The target was an archaeal Roadblock/LAMTOR2 domain-containing protein: MSSNFDYIVQQLQAKNPNVTAVAILTLDGQVMYQTDNWNVVPDAPNLISAWREKQPAILVQGIKYSTLSATDERLVATNVSGMGHIIMATARYRALLMAYVTPQGDTQGSYVDVSRAAAQLGAML

The starting binder was a nanobody: QVQLVESGGGLVQPGRSLRLSCAASGYTLSRGGVAWYRQAPGKQRELVASILPSGGTKYADSVKGRFTISRDNGKNTVYLQMNSLKPEDTAVYYCNVLGSSYWGQGTQVTVSS

Predicted starting complex, target first:
Amino acid sequence: MSSNFDYIVQQLQAKNPNVTAVAILTLDGQVMYQTDNWNVVPDAPNLISAWREKQPAILVQGIKYSTLSATDERLVATNVSGMGHIIMATARYRALLMAYVTPQGDTQGSYVDVSRAAAQLGAML
Amino acid sequence: QVQLVESGGGLVQPGRSLRLSCAASGYTLSRGGVAWYRQAPGKQRELVASILPSGGTKYADSVKGRFTISRDNGKNTVYLQMNSLKPEDTAVYYCNVLGSSYWGQGTQVTVSS
Repeated sequence: MSSNFDYIVQQLQAKNPNVTAVAILTLDGQVMYQTDNWNVVPDAPNLISAWREKQPAILVQGIKYSTLSATDERLVATNVSGMGHIIMATARYRALLMAYVTPQGDTQGSYVDVSRAAAQLGAML
Repeated sequence: QVQLVESGGGLVQPGRSLRLSCAASGYTLSRGGVAWYRQAPGKQRELVASILPSGGTKYADSVKGRFTISRDNGKNTVYLQMNSLKPEDTAVYYCNVLGSSYWGQGTQVTVSS
């Protein structure tokens, strides 16, 4: 299971070098996978709530990201001070794939890359 | 436990150079995006330069051509070479693992005649 998560994340990061951290959350707020360069376990329950409620901002590791768009499937948020972006996409409503995108990254292109990775994850769950 | 320690700040005259260092323990800096931010009194913290795990770099427009970010993986250290310093570069400089709560304590850079 974790090696399959590694494969999906490695493909995402190879396609988009500006995706530098990734997590996979259960819909009840548990972390199934996270890259070793962040720890989102304390944030996970609030992240799930923010995604479900389409909250106007989310907090990840103490950094506020203002929501740019939110649907039932995806959430895109950005830090207005240039500290990066968060993209969340559901894996067929079985899990939530969350990615951090550096300030150098293009949010539109990264949105596509993250959405594709979430679809791949959903197909294997 | 992750610690980031900035060093290399100081008081210098306009036109001079400084090299800042950000040394990490408890975290391998090459695994994450690492950035230098700066904060002048009364202003918000702003991104100065960043380096990706892949080695890709980006700079704020105000420092392009004058500042260079680099990484020495053997020393687990990221550097900011600051050339042609100007008074508006005066700030506390912080390093950060991008997207994380891992920050250094900051190092003061003051550019004044």

The site comprised target strand residues, including T20 and Y100, and loops bearing D36, N37, Q61, M83 and T102 to Q104. Initially, the binder's CDR1 met target D36 and N37, CDR2 met T20, T102 and Q104, CDR3 met Q61, Y100 and T102, and the framework covered M83 and P103. Numbering is sequential along each chain and follows no antibody scheme. Every structure and effect on binding described here was predicted by computation, not measured.

The first variant carried S54Y in CDR2, where the serine only grazed target P17. The mutation was predicted to be deleterious. The variant could not be placed reliably on the target, so the cause was unclear, although an aromatic ring may be too bulky at this edge of the site.

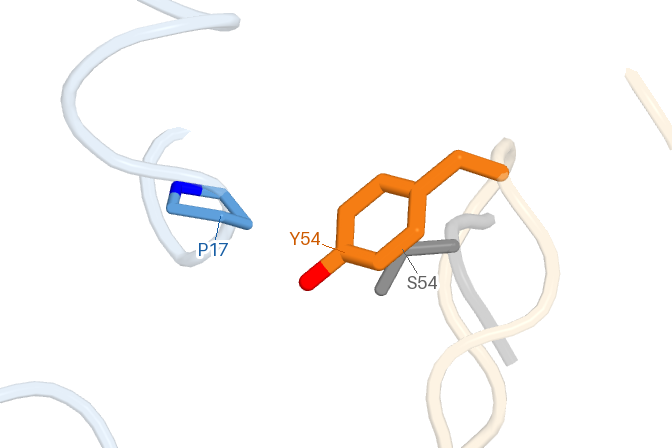
Binder S54Y beside target P17, with the old side chain in gray, the new one in orange and the target in blue. In every panel, a dashed line is a polar contact in that particular model; the text follows the consensus of the predictions, so the two can differ.

R31Y replaced a CDR1 arginine that lay against target D36, formed a salt bridge with it and made a backbone hydrogen bond to target N37. It was expected to reduce affinity sharply relative to the starting design. No dependable pose emerged, plausibly because tyrosine cannot offset the aspartate's negative charge.

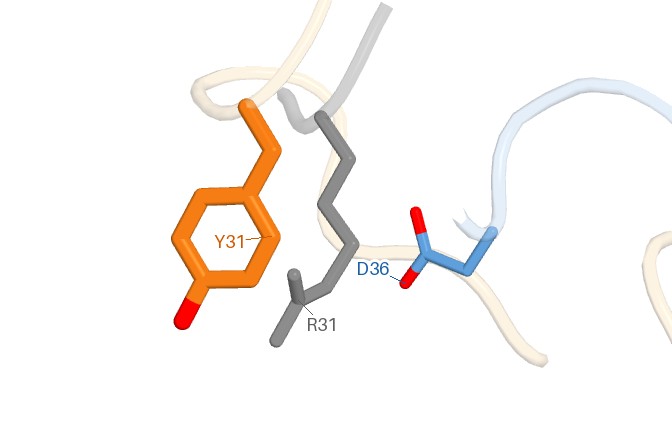
Binder R31Y beside target D36.

R31Y was then paired with S54I, altering the binder residues facing target D36 and P17. The pair was far inferior to the starting design by the score, and its placement was uncertain. Isoleucine evidently did not compensate for the missing salt bridge.

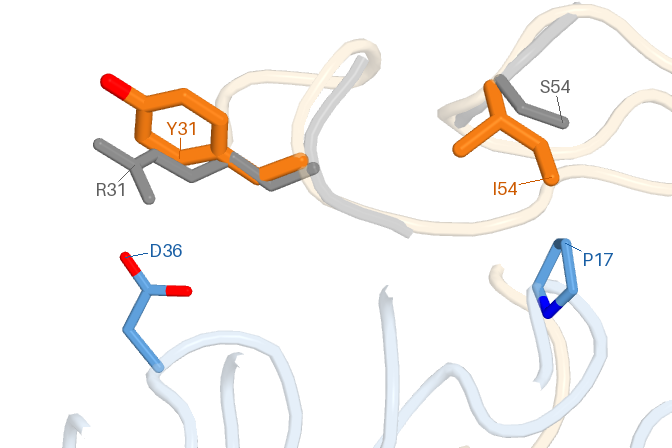
Binder R31Y and S54I, overlaid on the earlier pose, with target P17 and D36.

In CDR3, S100A removed the hydroxyl of a serine in light contact with target N37, Q61 and I63. This was predicted to destabilize the complex severely, and no pose was well defined. Such faint contacts do not explain so large an effect.

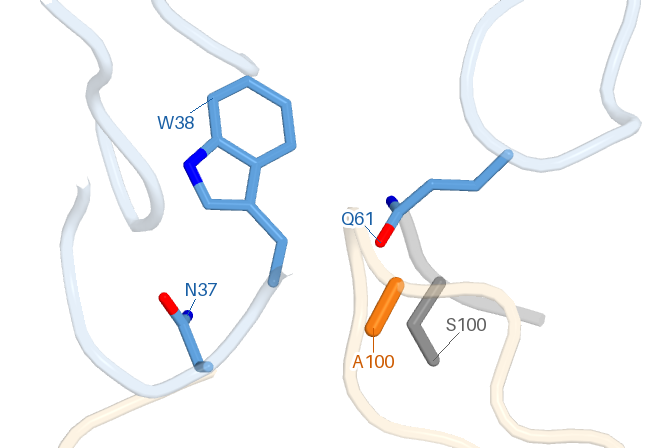
Binder S100A with target N37, W38 and Q61.

L98M changed a CDR3 leucine that rested on target Y100 and T102. It was expected to enhance affinity greatly, and the variant became the incumbent. Methionine kept both contacts and added target P103, suggesting that a longer, unbranched chain follows this surface better. Elsewhere, binder Q44 gained a hydrogen bond to target S81, binder R45 and V97 settled against target M83 and N37, respectively, and binder G99 lost its backbone hydrogen bond to target Q61.

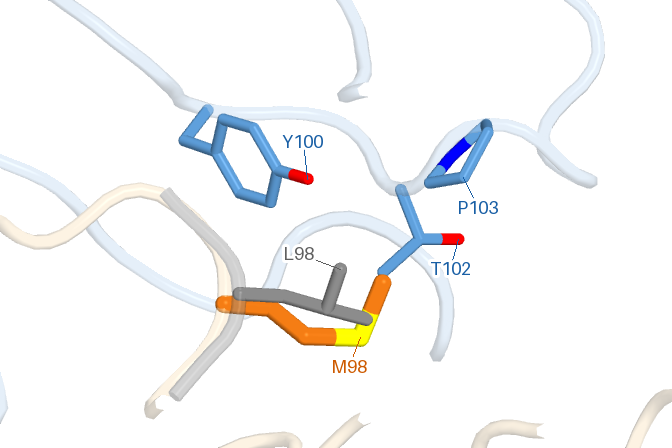
Binder L98M with target Y100, T102 and P103.

R31Y was tried again on the M98 background, where the arginine still formed a salt bridge with target D36. The prediction was strongly deleterious, with no reliable pose. The altered CDR3 apparently had not made this charge pair dispensable.

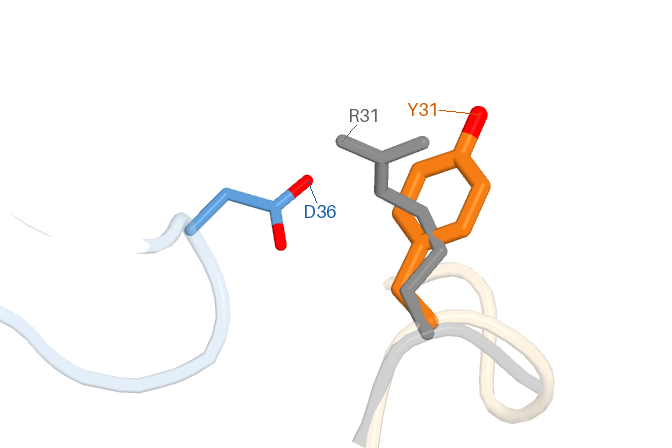
Binder R31Y, superimposed on the earlier pose, with target D36.

G99T added a side chain to a CDR3 glycine that skimmed target W38, Q61, I63, Y65 and Y100. A large reduction in affinity was expected relative to the incumbent. The new contacts could not be assigned, but a branched residue may not fit so close to these mostly bulky neighbors.

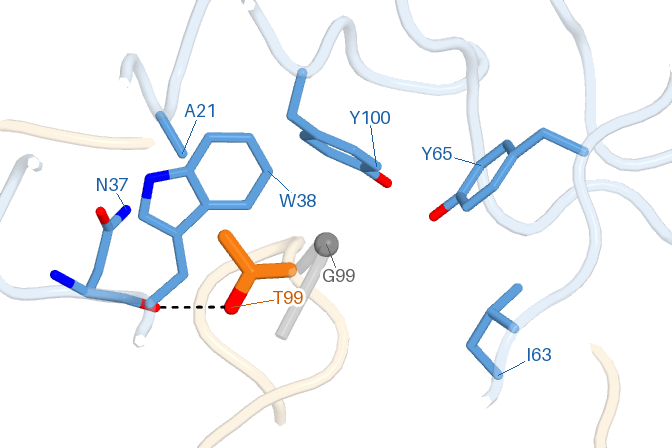
Binder G99T among target A21, N37, W38, I63, Y65 and Y100.

The next variant combined R31K, at the salt bridge to target D36, with S100G, at a serine that now rested on target W38. Together they were predicted to destabilize the complex greatly. Lysine kept the salt bridge, whereas glycine only brushed target N37 and W38. Binder S101 exchanged its backbone hydrogen bond to target Q61 for a bond to the backbone of target N39, and binder R45 lost its packing against target M83. A looser CDR3 could be responsible, but the two mutations were not separated.

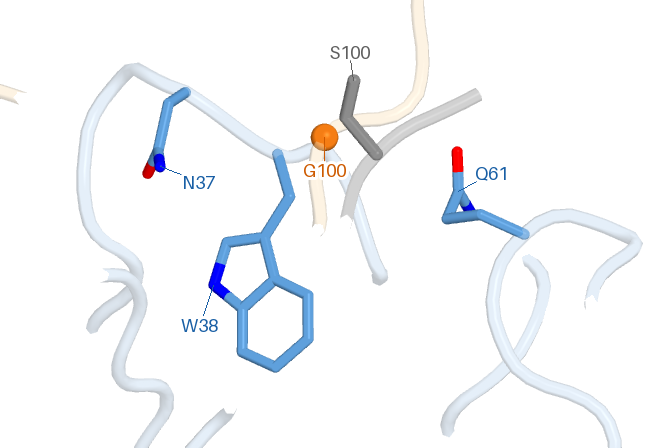
Binder S100G with target N37, W38 and Q61.

Y27E and S101L together replaced a CDR1 tyrosine lying against target D36 and N37 and a CDR3 serine that met target Q61 through packing and a backbone hydrogen bond. By the score, the variant was far inferior to the incumbent, and it had no trustworthy pose. Glutamate may be repelled by target D36, although the leucine could also have contributed.

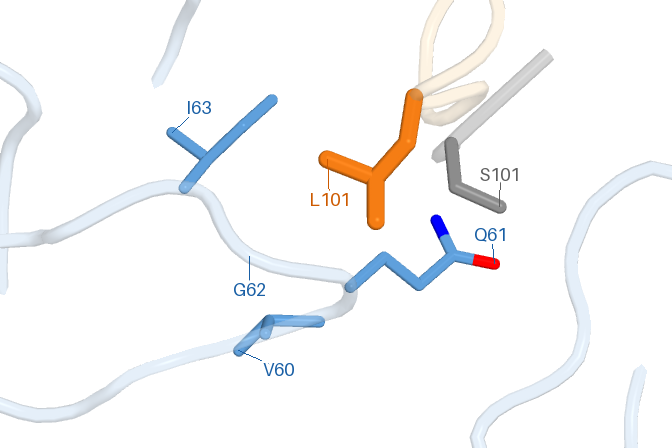
Binder S101L with target V60, Q61, G62 and I63.

G99V put valine in place of the glycine lying near target W38, Q61, I63, Y65 and Y100. It was expected to reduce affinity. Valine packed against target A21, N37, W38 and Y100 and made a backbone hydrogen bond to the last of these, but the nanobody adopted a different pose. The added contacts probably came at the cost of the original fit.

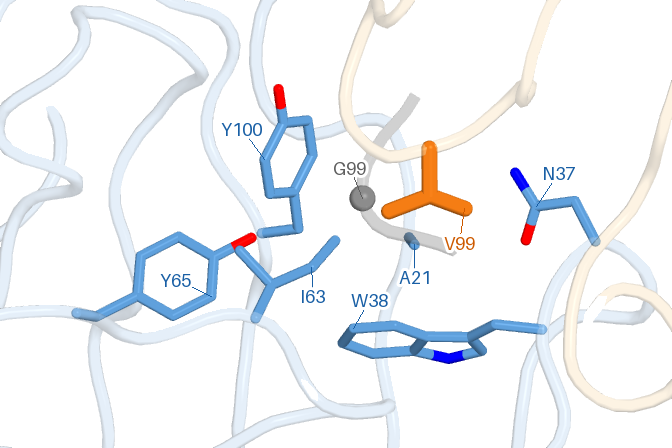
Binder G99V among target A21, N37, W38, I63, Y65 and Y100.

M98A and G99N shortened the methionine spanning target Y100, T102 and P103 and enlarged the adjacent glycine near target W38 and Y65. The combination was predicted to be highly deleterious. Its binding geometry was unresolved, and either lost packing or new crowding could account for the result.

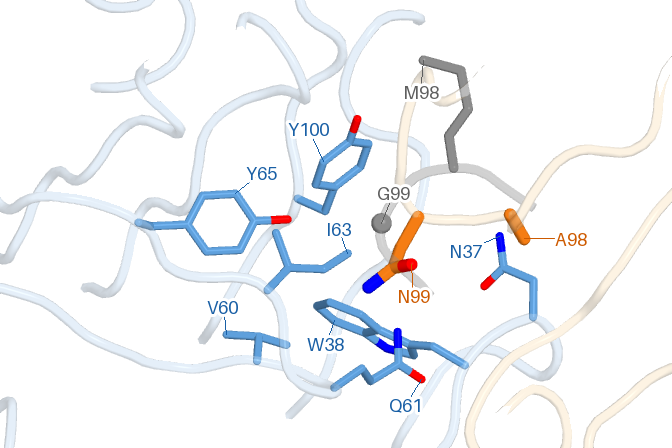
Binder M98A and G99N with target N37, W38, V60, Q61, I63, Y65 and Y100.

Y102S removed the CDR3 ring that leaned on target N37 and W38. Severe destabilization of the complex was predicted. No convincing pose was found, and serine is presumably too short to cover the same surface.

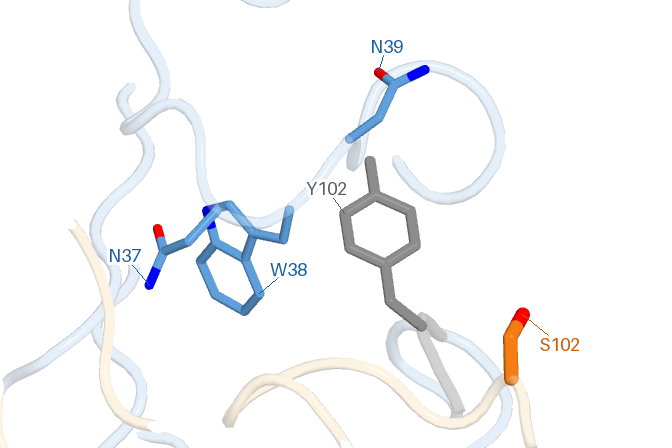
Binder Y102S, overlaid on the earlier pose, with target N37, W38 and N39.

S50N lengthened a CDR2 serine that, in the incumbent, made only marginal contact with target Q104. The mutation was predicted to be beneficial and was carried forward with L98M. Asparagine formed a hydrogen bond to target Q104, probably because its amide reaches farther than a serine hydroxyl. The gain came despite lost packing of binder R45 and L47 against target M83 and P103, respectively.

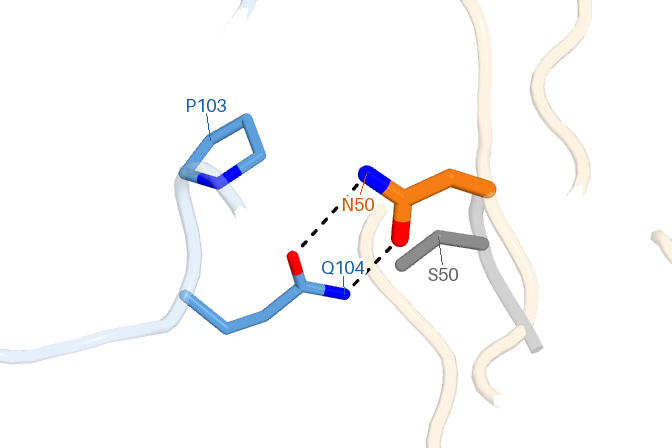
Binder S50N with target P103 and Q104.

Y102F removed just the hydroxyl from the tyrosine resting on target N37 and W38. Affinity was expected to fall steeply from that of the new incumbent. Phenylalanine still packed against target N37 but no longer against W38. Taken with Y102S, this suggested that a ring alone or a small hydroxyl-bearing residue cannot stand in for tyrosine.

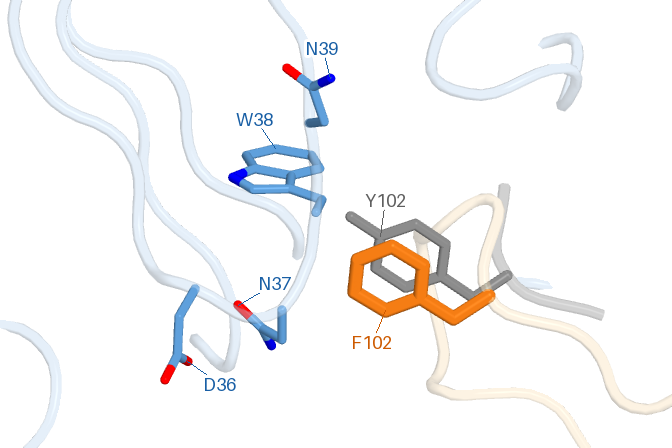
Binder Y102F with target D36, N37, W38 and N39.

S54N and K58S changed two CDR2 residues, a serine with no persistent target contact and a lysine lying against target Q104. This variant was superior by the score and became the incumbent. Binder S58 kept that packing and added a hydrogen bond to target Q104, while binder N54 lightly touched target P17. Binder L52 traded its contact with target Q104 for one with P17, and binder S101 lost a hydrogen bond to target Q61, though its backbone bond remained. A second polar partner may suit the glutamine at target position 104, but neither mutation was tested alone.

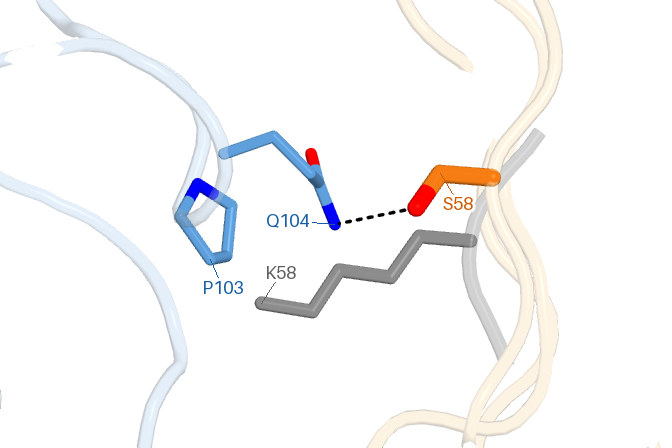
Binder K58S with target P103 and Q104.

Y27A and G99R removed the ring covering target D36 and N37 and replaced the glycine bordering target W38, V60, Q61, I63, Y65 and Y100. They were predicted to destabilize the complex strongly, and the pose was indeterminate. Lost CDR1 packing and a long, charged chain in a confined, largely nonpolar space were both plausible causes.

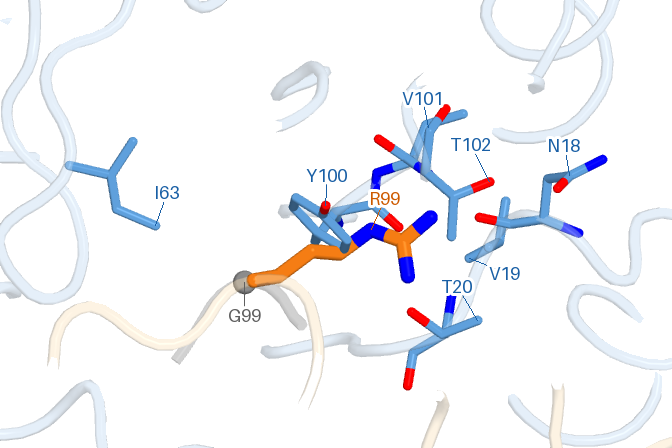
Binder G99R, superimposed on the earlier pose, with target N18, V19, T20, I63, Y100, V101 and T102.

The best design overall carried L98M, S50N, S54N and K58S. It was far superior to the starting nanobody by the score, and its interface was predicted with confidence.

Its sequence was: QVQLVESGGGLVQPGRSLRLSCAASGYTLSRGGVAWYRQAPGKQRELVANILPNGGTSYADSVKGRFTISRDNGKNTVYLQMNSLKPEDTAVYYCNVMGSSYWGQGTQVTVSS

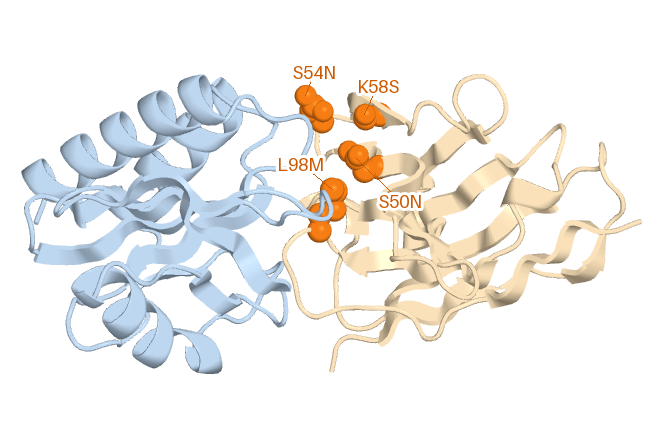
The final complex, with the target in pale blue, the binder in pale orange and the mutated side chains as orange spheres.

For this target, the predictions favored a CDR3 with a flexible, nonpolar methionine at 98 across target Y100, T102 and P103, glycine at 99, serine at 100 against target W38, and tyrosine at 102 over target N37 and W38. In CDR2 they favored compact hydrogen-bonding residues, N50 and S58, around target Q104, the serine having been assessed only alongside N54. In CDR1 they favored a positive arginine at 31 opposite target D36. The best model also retained binder Y27 on target D36 and N37, binder S101 on target Q61, and the framework aromatics Y37 and W103 on target M83.

The predictions disfavored tyrosine at binder position 31 or 54 and every variant that gave position 99 a side chain. Even the removal of a single hydroxyl, at binder position 100 or 102, carried a large predicted penalty.